Nanobody binder to the LexA DNA-binding domain: design notes

The target is the LexA repressor DNA-binding domain-containing protein from Bacteria; LexA is best known for holding the SOS DNA-damage genes in check. The binder is a single-domain antibody (VHH). Everything said here about structure or binding was computed, not observed in an experiment. Residue numbers simply count along each chain, so they do not follow an antibody numbering scheme.

Target sequence: MKMRFTDKQGQYLAFIYSYSKIHCRAPAEADIERYFKATPPTIHQMILKLEEKGLISRVPGQPRSIRLLIQPEELPILW

Starting design: QVQLQESGGGLVQPGGSLRLSCAASGTDVRISAMGWYRQAPGKERELVASIFGRGFPFYAESVEGRFTISRDNVKNTLYLQMNSLKPEDTAMYYCRDFFEDSWGQGTQVTVSS

Computed backbone of the complex, before any changes:
């Protein structure tokens, strides 16, 4: 059950995990924009929401500082 | 029990093309994060291309525009189409499943005039 996050939020979390696993560093917001084909304000608002919910941490103003705060087993399949 | 088996390597002239295949079992190439690495003699192993999610690829700068990564979900196989090959592309090429942290045995690509 995905009570901690919506289906859309889960997709963003799964992307962050997959990108980080492959590249050994967090995605920049531009990487997320390219994957989801969404505008910069839309991506930033999603990131703020995920942080507010305690699903990620980040350092404001520092690129590629996103870290997942949930276990990989909780993530949906990225589509 | 993930098994990855590369094929398609060989000797090719500069400017030529090769298509590498990585047949997978025990994992699903559609769902997993997959990639190709290469290791030239005397150099570190480096990521060449990766693909994950809805089939969104990433490429190392040195191969951008020349190589194409793809998946065949029916055959459960990862591919690397290599065009405009250069001598500096000479290396052992490895398939990797990032989620299972699994590697293939490698296939040799040699580009020689």
């Amino acid at each position: 059950m995905k009570m901690r996050f919506t289906d859309k939020q889960g997709q963003y979390l799964a992307f962050i995990y997959s990108y980080s696993k492959i590249h050994c560093r967090a995605p920049a917001e531009a990487d997320i924009e390219r994957y989801f084909k969404a505008t910069p304000p839309t991506i930033h608002q999603m990131i703020l929401k995920l942080e507010e919910k305690g699903l990620i941490s980040r350092v404001p103003g520092q690129p590629r500082s996103i870290r997942l705060l949930i276990q990989p087993e909780e993530l949906p399949i990225l589509w | 029990q993930v098994q990855l088996q590369e094929s398609g390597g060989g000797l090719v002239q500069p400017g030529g093309s090769l298509r590498l295949s990585c047949a997978a079992s025990g994992t699903d190439v559609r769902i997993s994060a997959m990639g190709w690495y290469r290791q030239a003699p005397g150099k570190e192993r480096e990521l060449v291309a990766s693909i994950f999610g809805r089939g969104f690829p990433f490429y190392a700068e040195s191969v951008e525009g020349r190589f194409t990564i793809s998946r065949d979900n029916v055959k459960n196989t990862l591919y690397l189409q290599m065009n405009s090959l250069k001598p500096e592309d000479t290396a052992m090429y490895y398939c990797r499943d990032f989620f299972e942290d699994s590697w293939g045995q490698g296939t040799q690509v040699t580009v020689s005039s």

In the model, the starting design sat against helical residues of the target, from F15 to H23 and around R34 and Y35, and also reached the loop I77, L78 and W79. Its CDR2 did much of the work. Binder F52 filled a greasy patch made by target F15, S18, I22 and L78, while R54 hydrogen-bonded to Y35 and W79 and lay against both. F56 covered R34 and Y35, and F58 met H23. From CDR1, I31 touched I77 and A33 touched I22, which S50 of CDR2 also met. In CDR3, F98 rested on K21 and I22, and F99 on Y17 and S18. Each step below tested edits on the working design, meaning the best one so far.

Step 1. The edit was F98→H, in CDR3, where the phenylalanine lay over target K21 and I22. It was predicted to be about neutral, and the working design stayed as it was. H98 kept both contacts, and binder D101 gained a salt bridge with K21. Histidine is also a flat aromatic, which probably explains why so little changed.

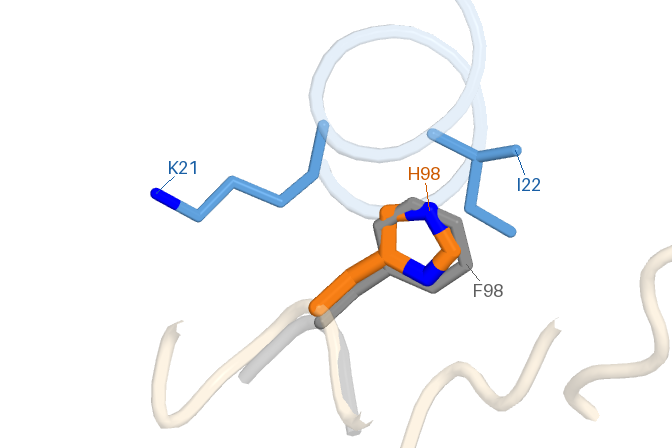
Close-up of F98→H, with the old side chain in gray, the new one in orange and target residues K21 and I22 in blue. In every panel, a dashed line is a polar contact in that particular model; some don't hold up in repeat predictions, and the text doesn't count them.

Step 2. G53→L changed a CDR2 glycine that only grazed target Y35 and L78. By the model, the variant was far less likely to bind, so G53 stayed. No reliable placement of L53 came out of the prediction. Glycine has no side chain, and a likely reason is that there was little room for a bulky one.

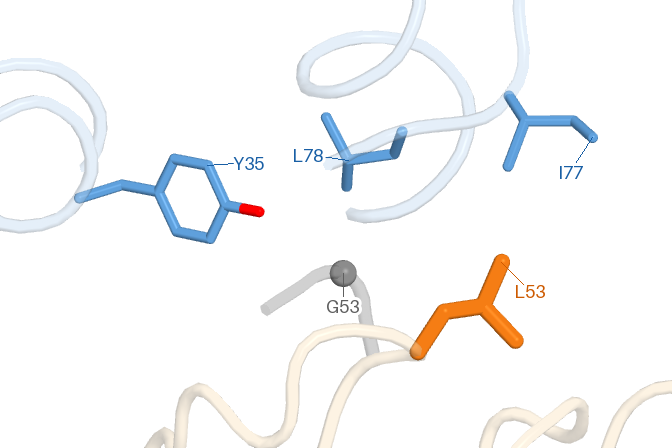
Close-up of G53→L beside target residues Y35, I77 and L78.

Step 3. Next came F52→W, at the CDR2 residue buried against target F15, S18, I22 and L78. The edit was predicted to be strongly deleterious and was dropped. The model gave no trustworthy pose for W52. Tryptophan is just as aromatic but larger, so the patch was perhaps too tight for it.

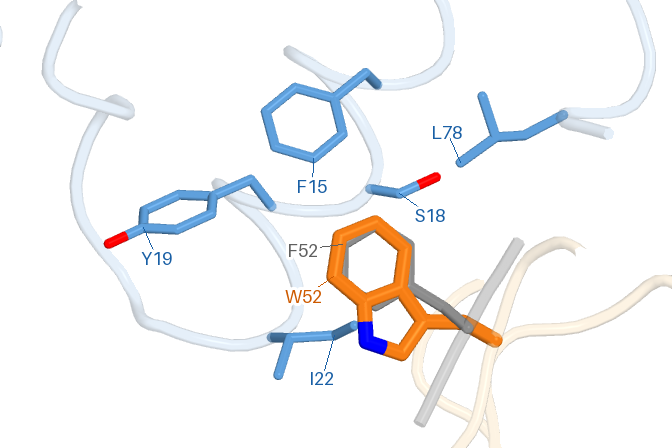
Close-up of F52→W with target residues F15, S18, Y19, I22 and L78.

Step 4. Two edits were made together: F56→L, where the phenylalanine covered target R34 and Y35, and F98→N, at the residue over K21 and I22. The pair was less likely to bind, by the model, and neither edit was kept. L56 lost its steady hold on the target, and R54 no longer lay against Y35. N98 still met K21 and I22 and added a backbone hydrogen bond to K21, while Y37, L47 and D101 of the binder gained contacts as well. The smaller, non-aromatic leucine may have covered too little, though the pair does not separate the two effects.

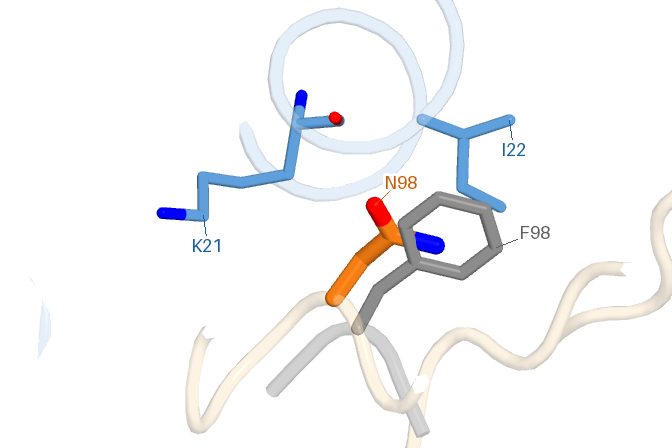
Close-up of F98→N over target residues K21 and I22.

Step 5. G53→M placed a long, flexible side chain on the same CDR2 glycine, which made only slight contact with Y35 and L78. The prediction was far less favorable than for the working design, which kept its glycine. M53 could not be placed with any confidence. Flexibility did not rescue the position, which again fits a shortage of space.

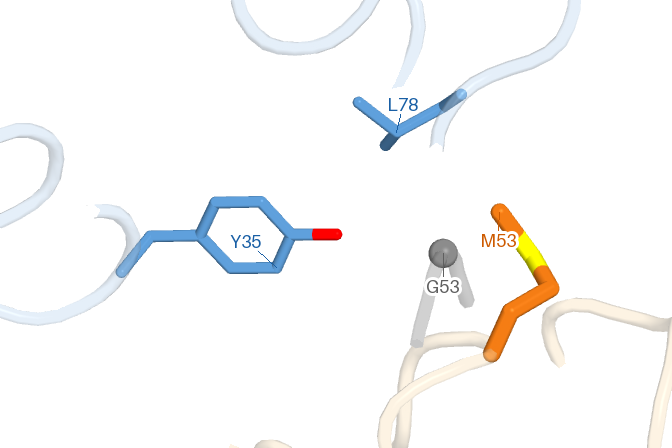
Close-up of G53→M near target residues Y35 and L78.

Step 6. Here F52→L, at the residue set among target F15, S18, I22 and L78, was paired with F98→I, at the one over K21 and I22. Together they were predicted to be deleterious, and the working design kept both phenylalanines. I98 held its two contacts. L52 touched F15, S18 and Y19 but lost I22 and L78; A33 also let go of I22, and R54 lost its backbone hydrogen bond to Y35. Leucine is smaller than phenylalanine and may have filled the patch poorly, but the edits were not tested apart.

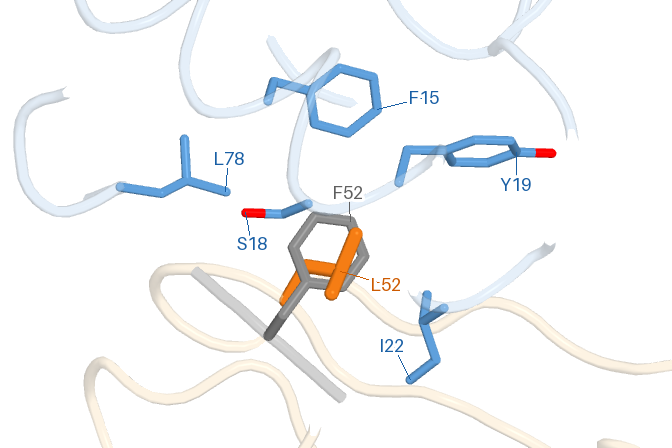
Close-up of F52→L with target residues F15, S18, Y19, I22 and L78.

Step 7. F99→Y added a hydroxyl group to the CDR3 ring that rested on target Y17 and S18. By the model this variant was much less likely to bind, and F99 remained. The pose of Y99 was not reliable. The two side chains differ only by that polar group, so the surroundings perhaps had no good place for it.

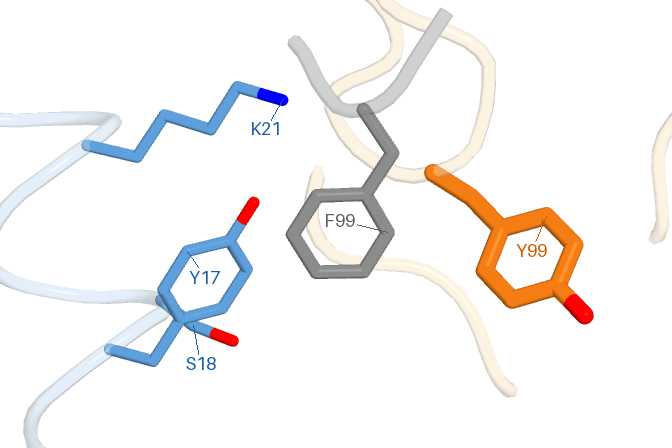
Close-up of F99→Y with target residues Y17, S18 and K21.

Step 8. The edits were A33→F, at a small CDR1 residue touching I22, and R54→Y, at the arginine that bonded to and lay on Y35 and W79. The combination was predicted to be strongly deleterious, and neither edit went forward. Neither new residue had a dependable position. F33 added bulk and Y54 removed a positive charge; either could have done the harm, and the result cannot say which.

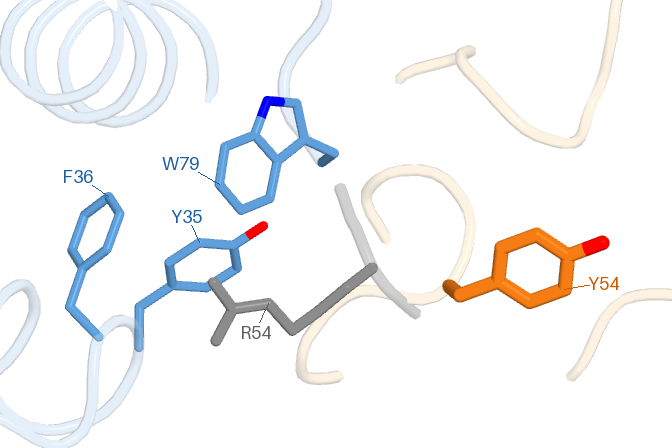
Close-up of R54→Y, laid onto the earlier design's pose, with target residues Y35, F36 and W79.

Step 9. F52→D put a short, negatively charged side chain where phenylalanine had met F15, S18, I22 and L78. The model judged it far less likely to bind, so F52 was retained. D52 had no settled pose. Burying a charge against a mostly greasy patch is costly, and that is the probable reason.

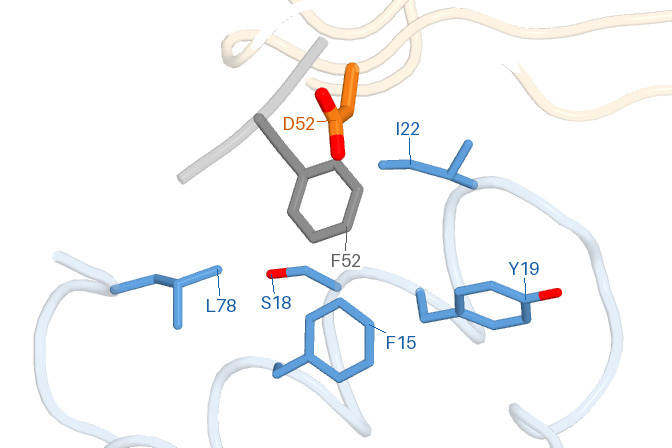
Close-up of F52→D among target residues F15, S18, Y19, I22 and L78.

Step 10. R54→F replaced the CDR2 arginine whose side chain hydrogen-bonded to the backbone of Y35 and W79 while lying on both residues. A large predicted loss followed, and the arginine stayed. F54 could not be placed confidently. Phenylalanine can cover a surface but its side chain cannot make those hydrogen bonds, which may be what was missed.

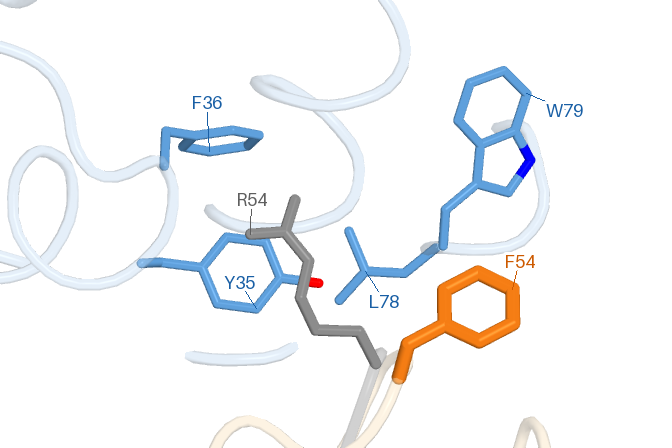
Close-up of R54→F with target residues Y35, F36, L78 and W79.

Step 11. I31→T, at the CDR1 residue touching I77, was combined with F52→M, in the patch of F15, S18, I22 and L78. The pair was predicted to be beneficial, and both edits were carried into the working design. T31 still touched I77. M52 kept all the old contacts and added Y19, although R54 lost its backbone hydrogen bond to Y35. Methionine is greasy and flexible, so it may have fitted the patch more closely; the share due to T31 is unknown.

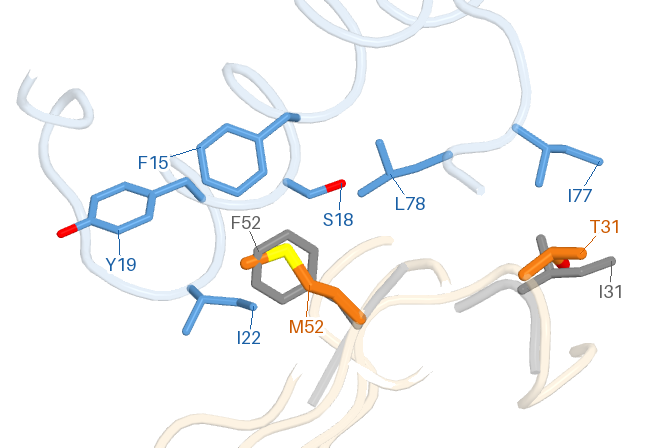
Close-up of I31→T and F52→M with target residues F15, S18, Y19, I22, I77 and L78.

Step 12. R54→I and F56→R were tried together. R54 hydrogen-bonded to Y35 and lay on Y35 and W79, while F56 covered R34 and Y35. By the model, the double variant was far less likely to bind, and it was set aside. Neither residue was placed reliably. R56 would bring a positive charge towards target R34, a plausible source of repulsion, but the loss of R54 may have mattered as much.

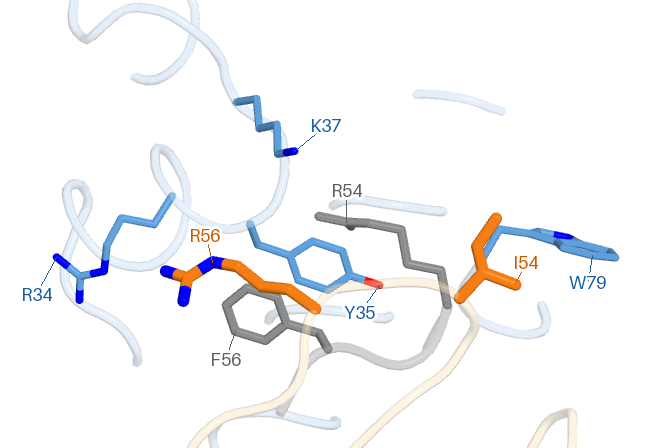
Close-up of R54→I and F56→R with target residues R34, Y35, K37 and W79.

Step 13. D101→I changed a CDR3 aspartate that had no steady contact with the target in the working design. The edit was nonetheless predicted to be strongly deleterious, and D101 stayed. I101 made no steady contact either, but the whole pose shifted: F99 left Y17 and S18, while L47 and F58 found new contacts. The contacts show what was lost, but not why this edit moved the binder.

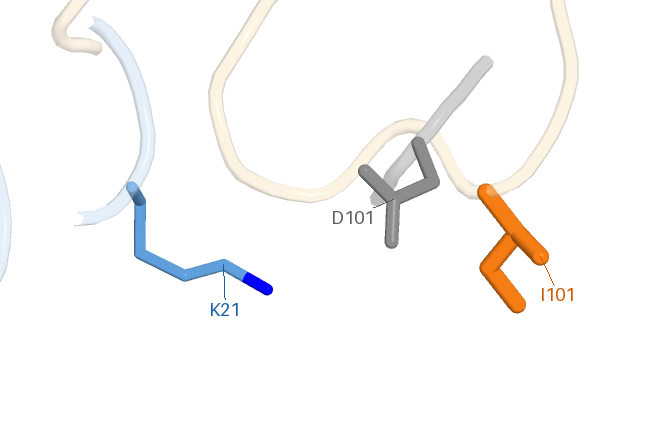
Close-up of D101→I near target residue K21.

Step 14. R54→L put a greasy side chain in place of the arginine that bonded to Y35 and lay on Y35 and W79. It was predicted to be deleterious, though less severely than R54→F, and the working design did not change. L54 still touched W79 but lost Y35 and the hydrogen bonds. Leucine has neither the reach nor the polar group of arginine, which probably accounts for the loss.

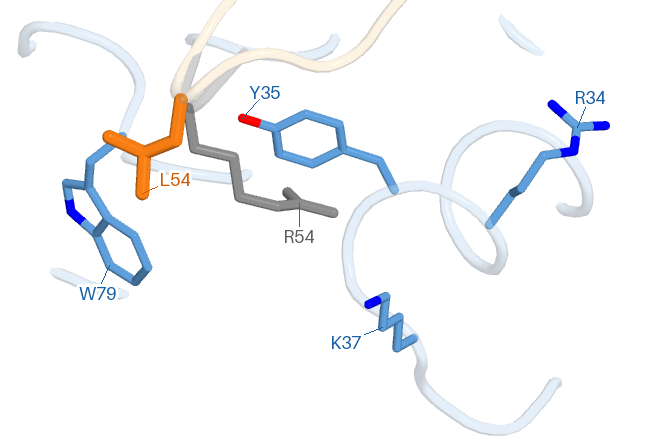
Close-up of R54→L with target residues R34, Y35, K37 and W79.

Step 15. F58→D exchanged the CDR2 phenylalanine lying on H23 for a small acid. The variant was more likely to bind, by the model, and D58 joined the working design. It stayed against H23, hydrogen-bonded to it and formed a salt bridge with R34. Nearby, R30 and T31 now met W79, and F56 reached F15. A negative charge close to the target's arginine is the likely advantage.

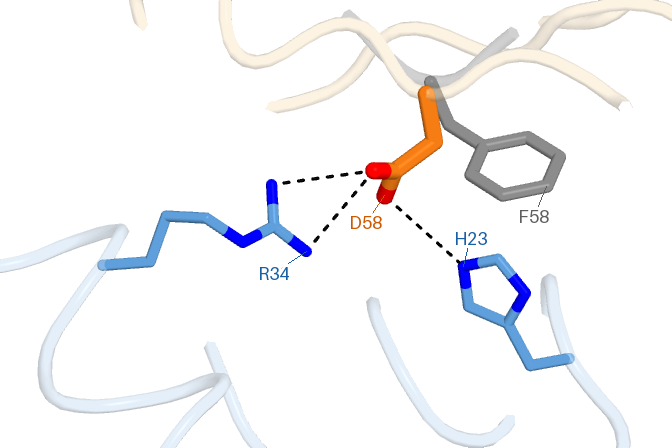
Close-up of F58→D with target residues H23 and R34.

Step 16. A33→V, at the CDR1 residue touching I22, was paired with F99→L, at the CDR3 ring over Y17, S18 and K21. Together they were predicted to be deleterious, and neither was adopted. V33 gained S18, but L99 kept only Y17, and the recent contacts of R30, T31 and F56 with W79 and F15 disappeared. The smaller, non-aromatic L99 may have covered too little, though V33 could share the blame.

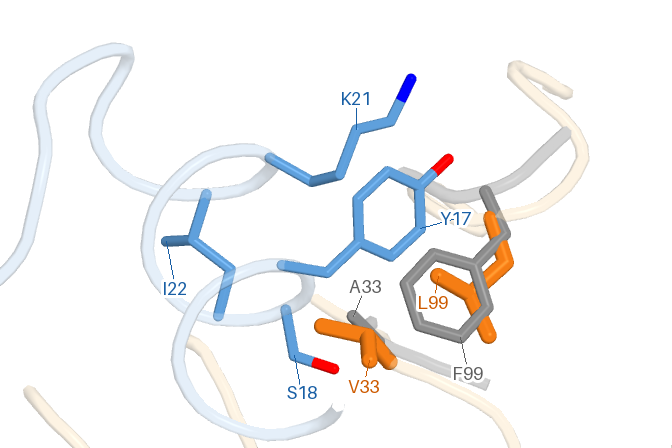
Close-up of A33→V and F99→L with target residues Y17, S18, K21 and I22.

Step 17. F56→I, where the ring met F15, R34 and Y35, came with a second trial of F99→L, at the ring over Y17, S18 and K21. This pair too was less likely to bind, by the model, so both rings stayed. I56 only brushed R34, and L99 again held just Y17. D58 lost its hydrogen bond to H23, and R30 and T31 left W79. Both edits gave up aromatic surface, a probable cause that cannot be divided between them.

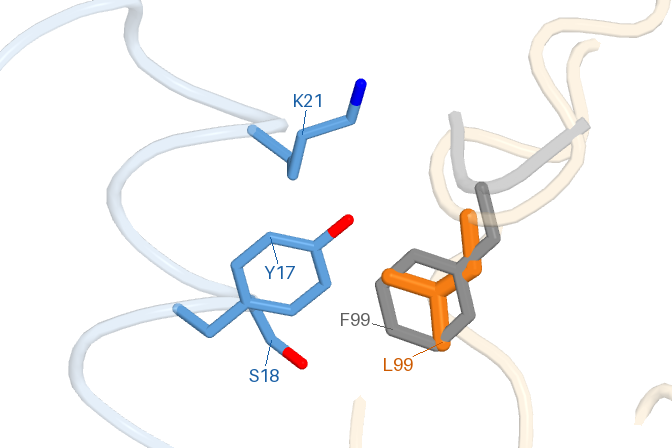
Close-up of F99→L with target residues Y17, S18 and K21.

Step 18. F56→M tested the same CDR2 position alone, again replacing the ring that met F15, R34 and Y35. The edit was predicted to be deleterious, and F56 was kept. M56 had no steady contact with the target, D58 lost its hold on H23, and T31 lost W79. Methionine is greasy but not aromatic, so the flat ring itself probably matters here.

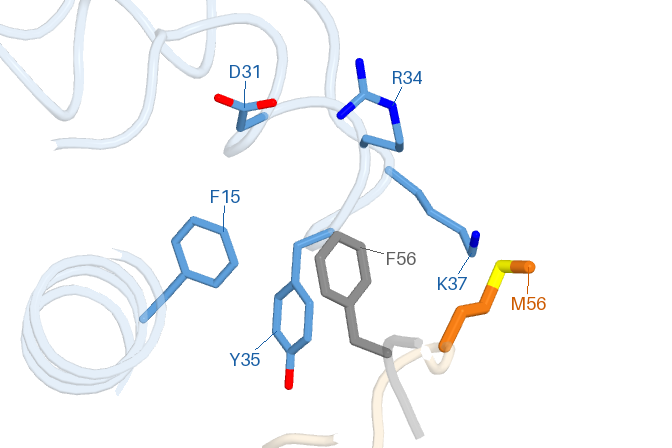
Close-up of F56→M with target residues F15, D31, R34, Y35 and K37.

The best design overall was therefore the one reached at Step 15, which carries I31→T, F52→M and F58→D. It was predicted to be far more likely to bind than the starting design, with moderate confidence in its modelled interface.

Final design: QVQLQESGGGLVQPGGSLRLSCAASGTDVRTSAMGWYRQAPGKERELVASIMGRGFPDYAESVEGRFTISRDNVKNTLYLQMNSLKPEDTAMYYCRDFFEDSWGQGTQVTVSS

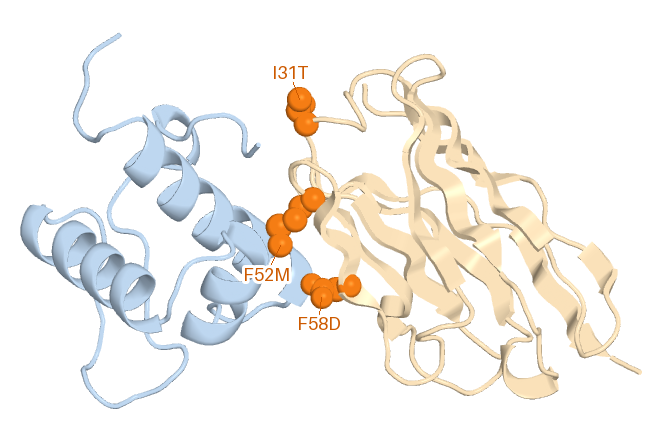
The whole final complex, with the target in pale blue, the binder in pale orange and the side chains that differ from the start as orange spheres.

What this target wants from a binder

The predictions favor a greasy, flexible side chain at position 52, set among target F15, S18, Y19, I22 and L78. Methionine did well there, though only alongside I31→T; tryptophan and aspartate did badly, and leucine fell short in a pair. At 54 they favor arginine, which can reach Y35 and W79, over phenylalanine or leucine. At 56 they favor phenylalanine against F15, R34 and Y35, since methionine alone lost that contact. At 58 an acid suits H23 and R34.

In CDR3, an aromatic ring at 99 appears to suit Y17, S18 and K21, but the added hydroxyl of tyrosine was poorly tolerated, and leucine was tested only in pairs. Position 98, over K21 and I22, accepted phenylalanine or histidine about equally. D101 is best left alone, even though its role is unclear. The predictions also advise against any bulky side chain at G53, and they give no support for enlarging A33, although that was never tested by itself.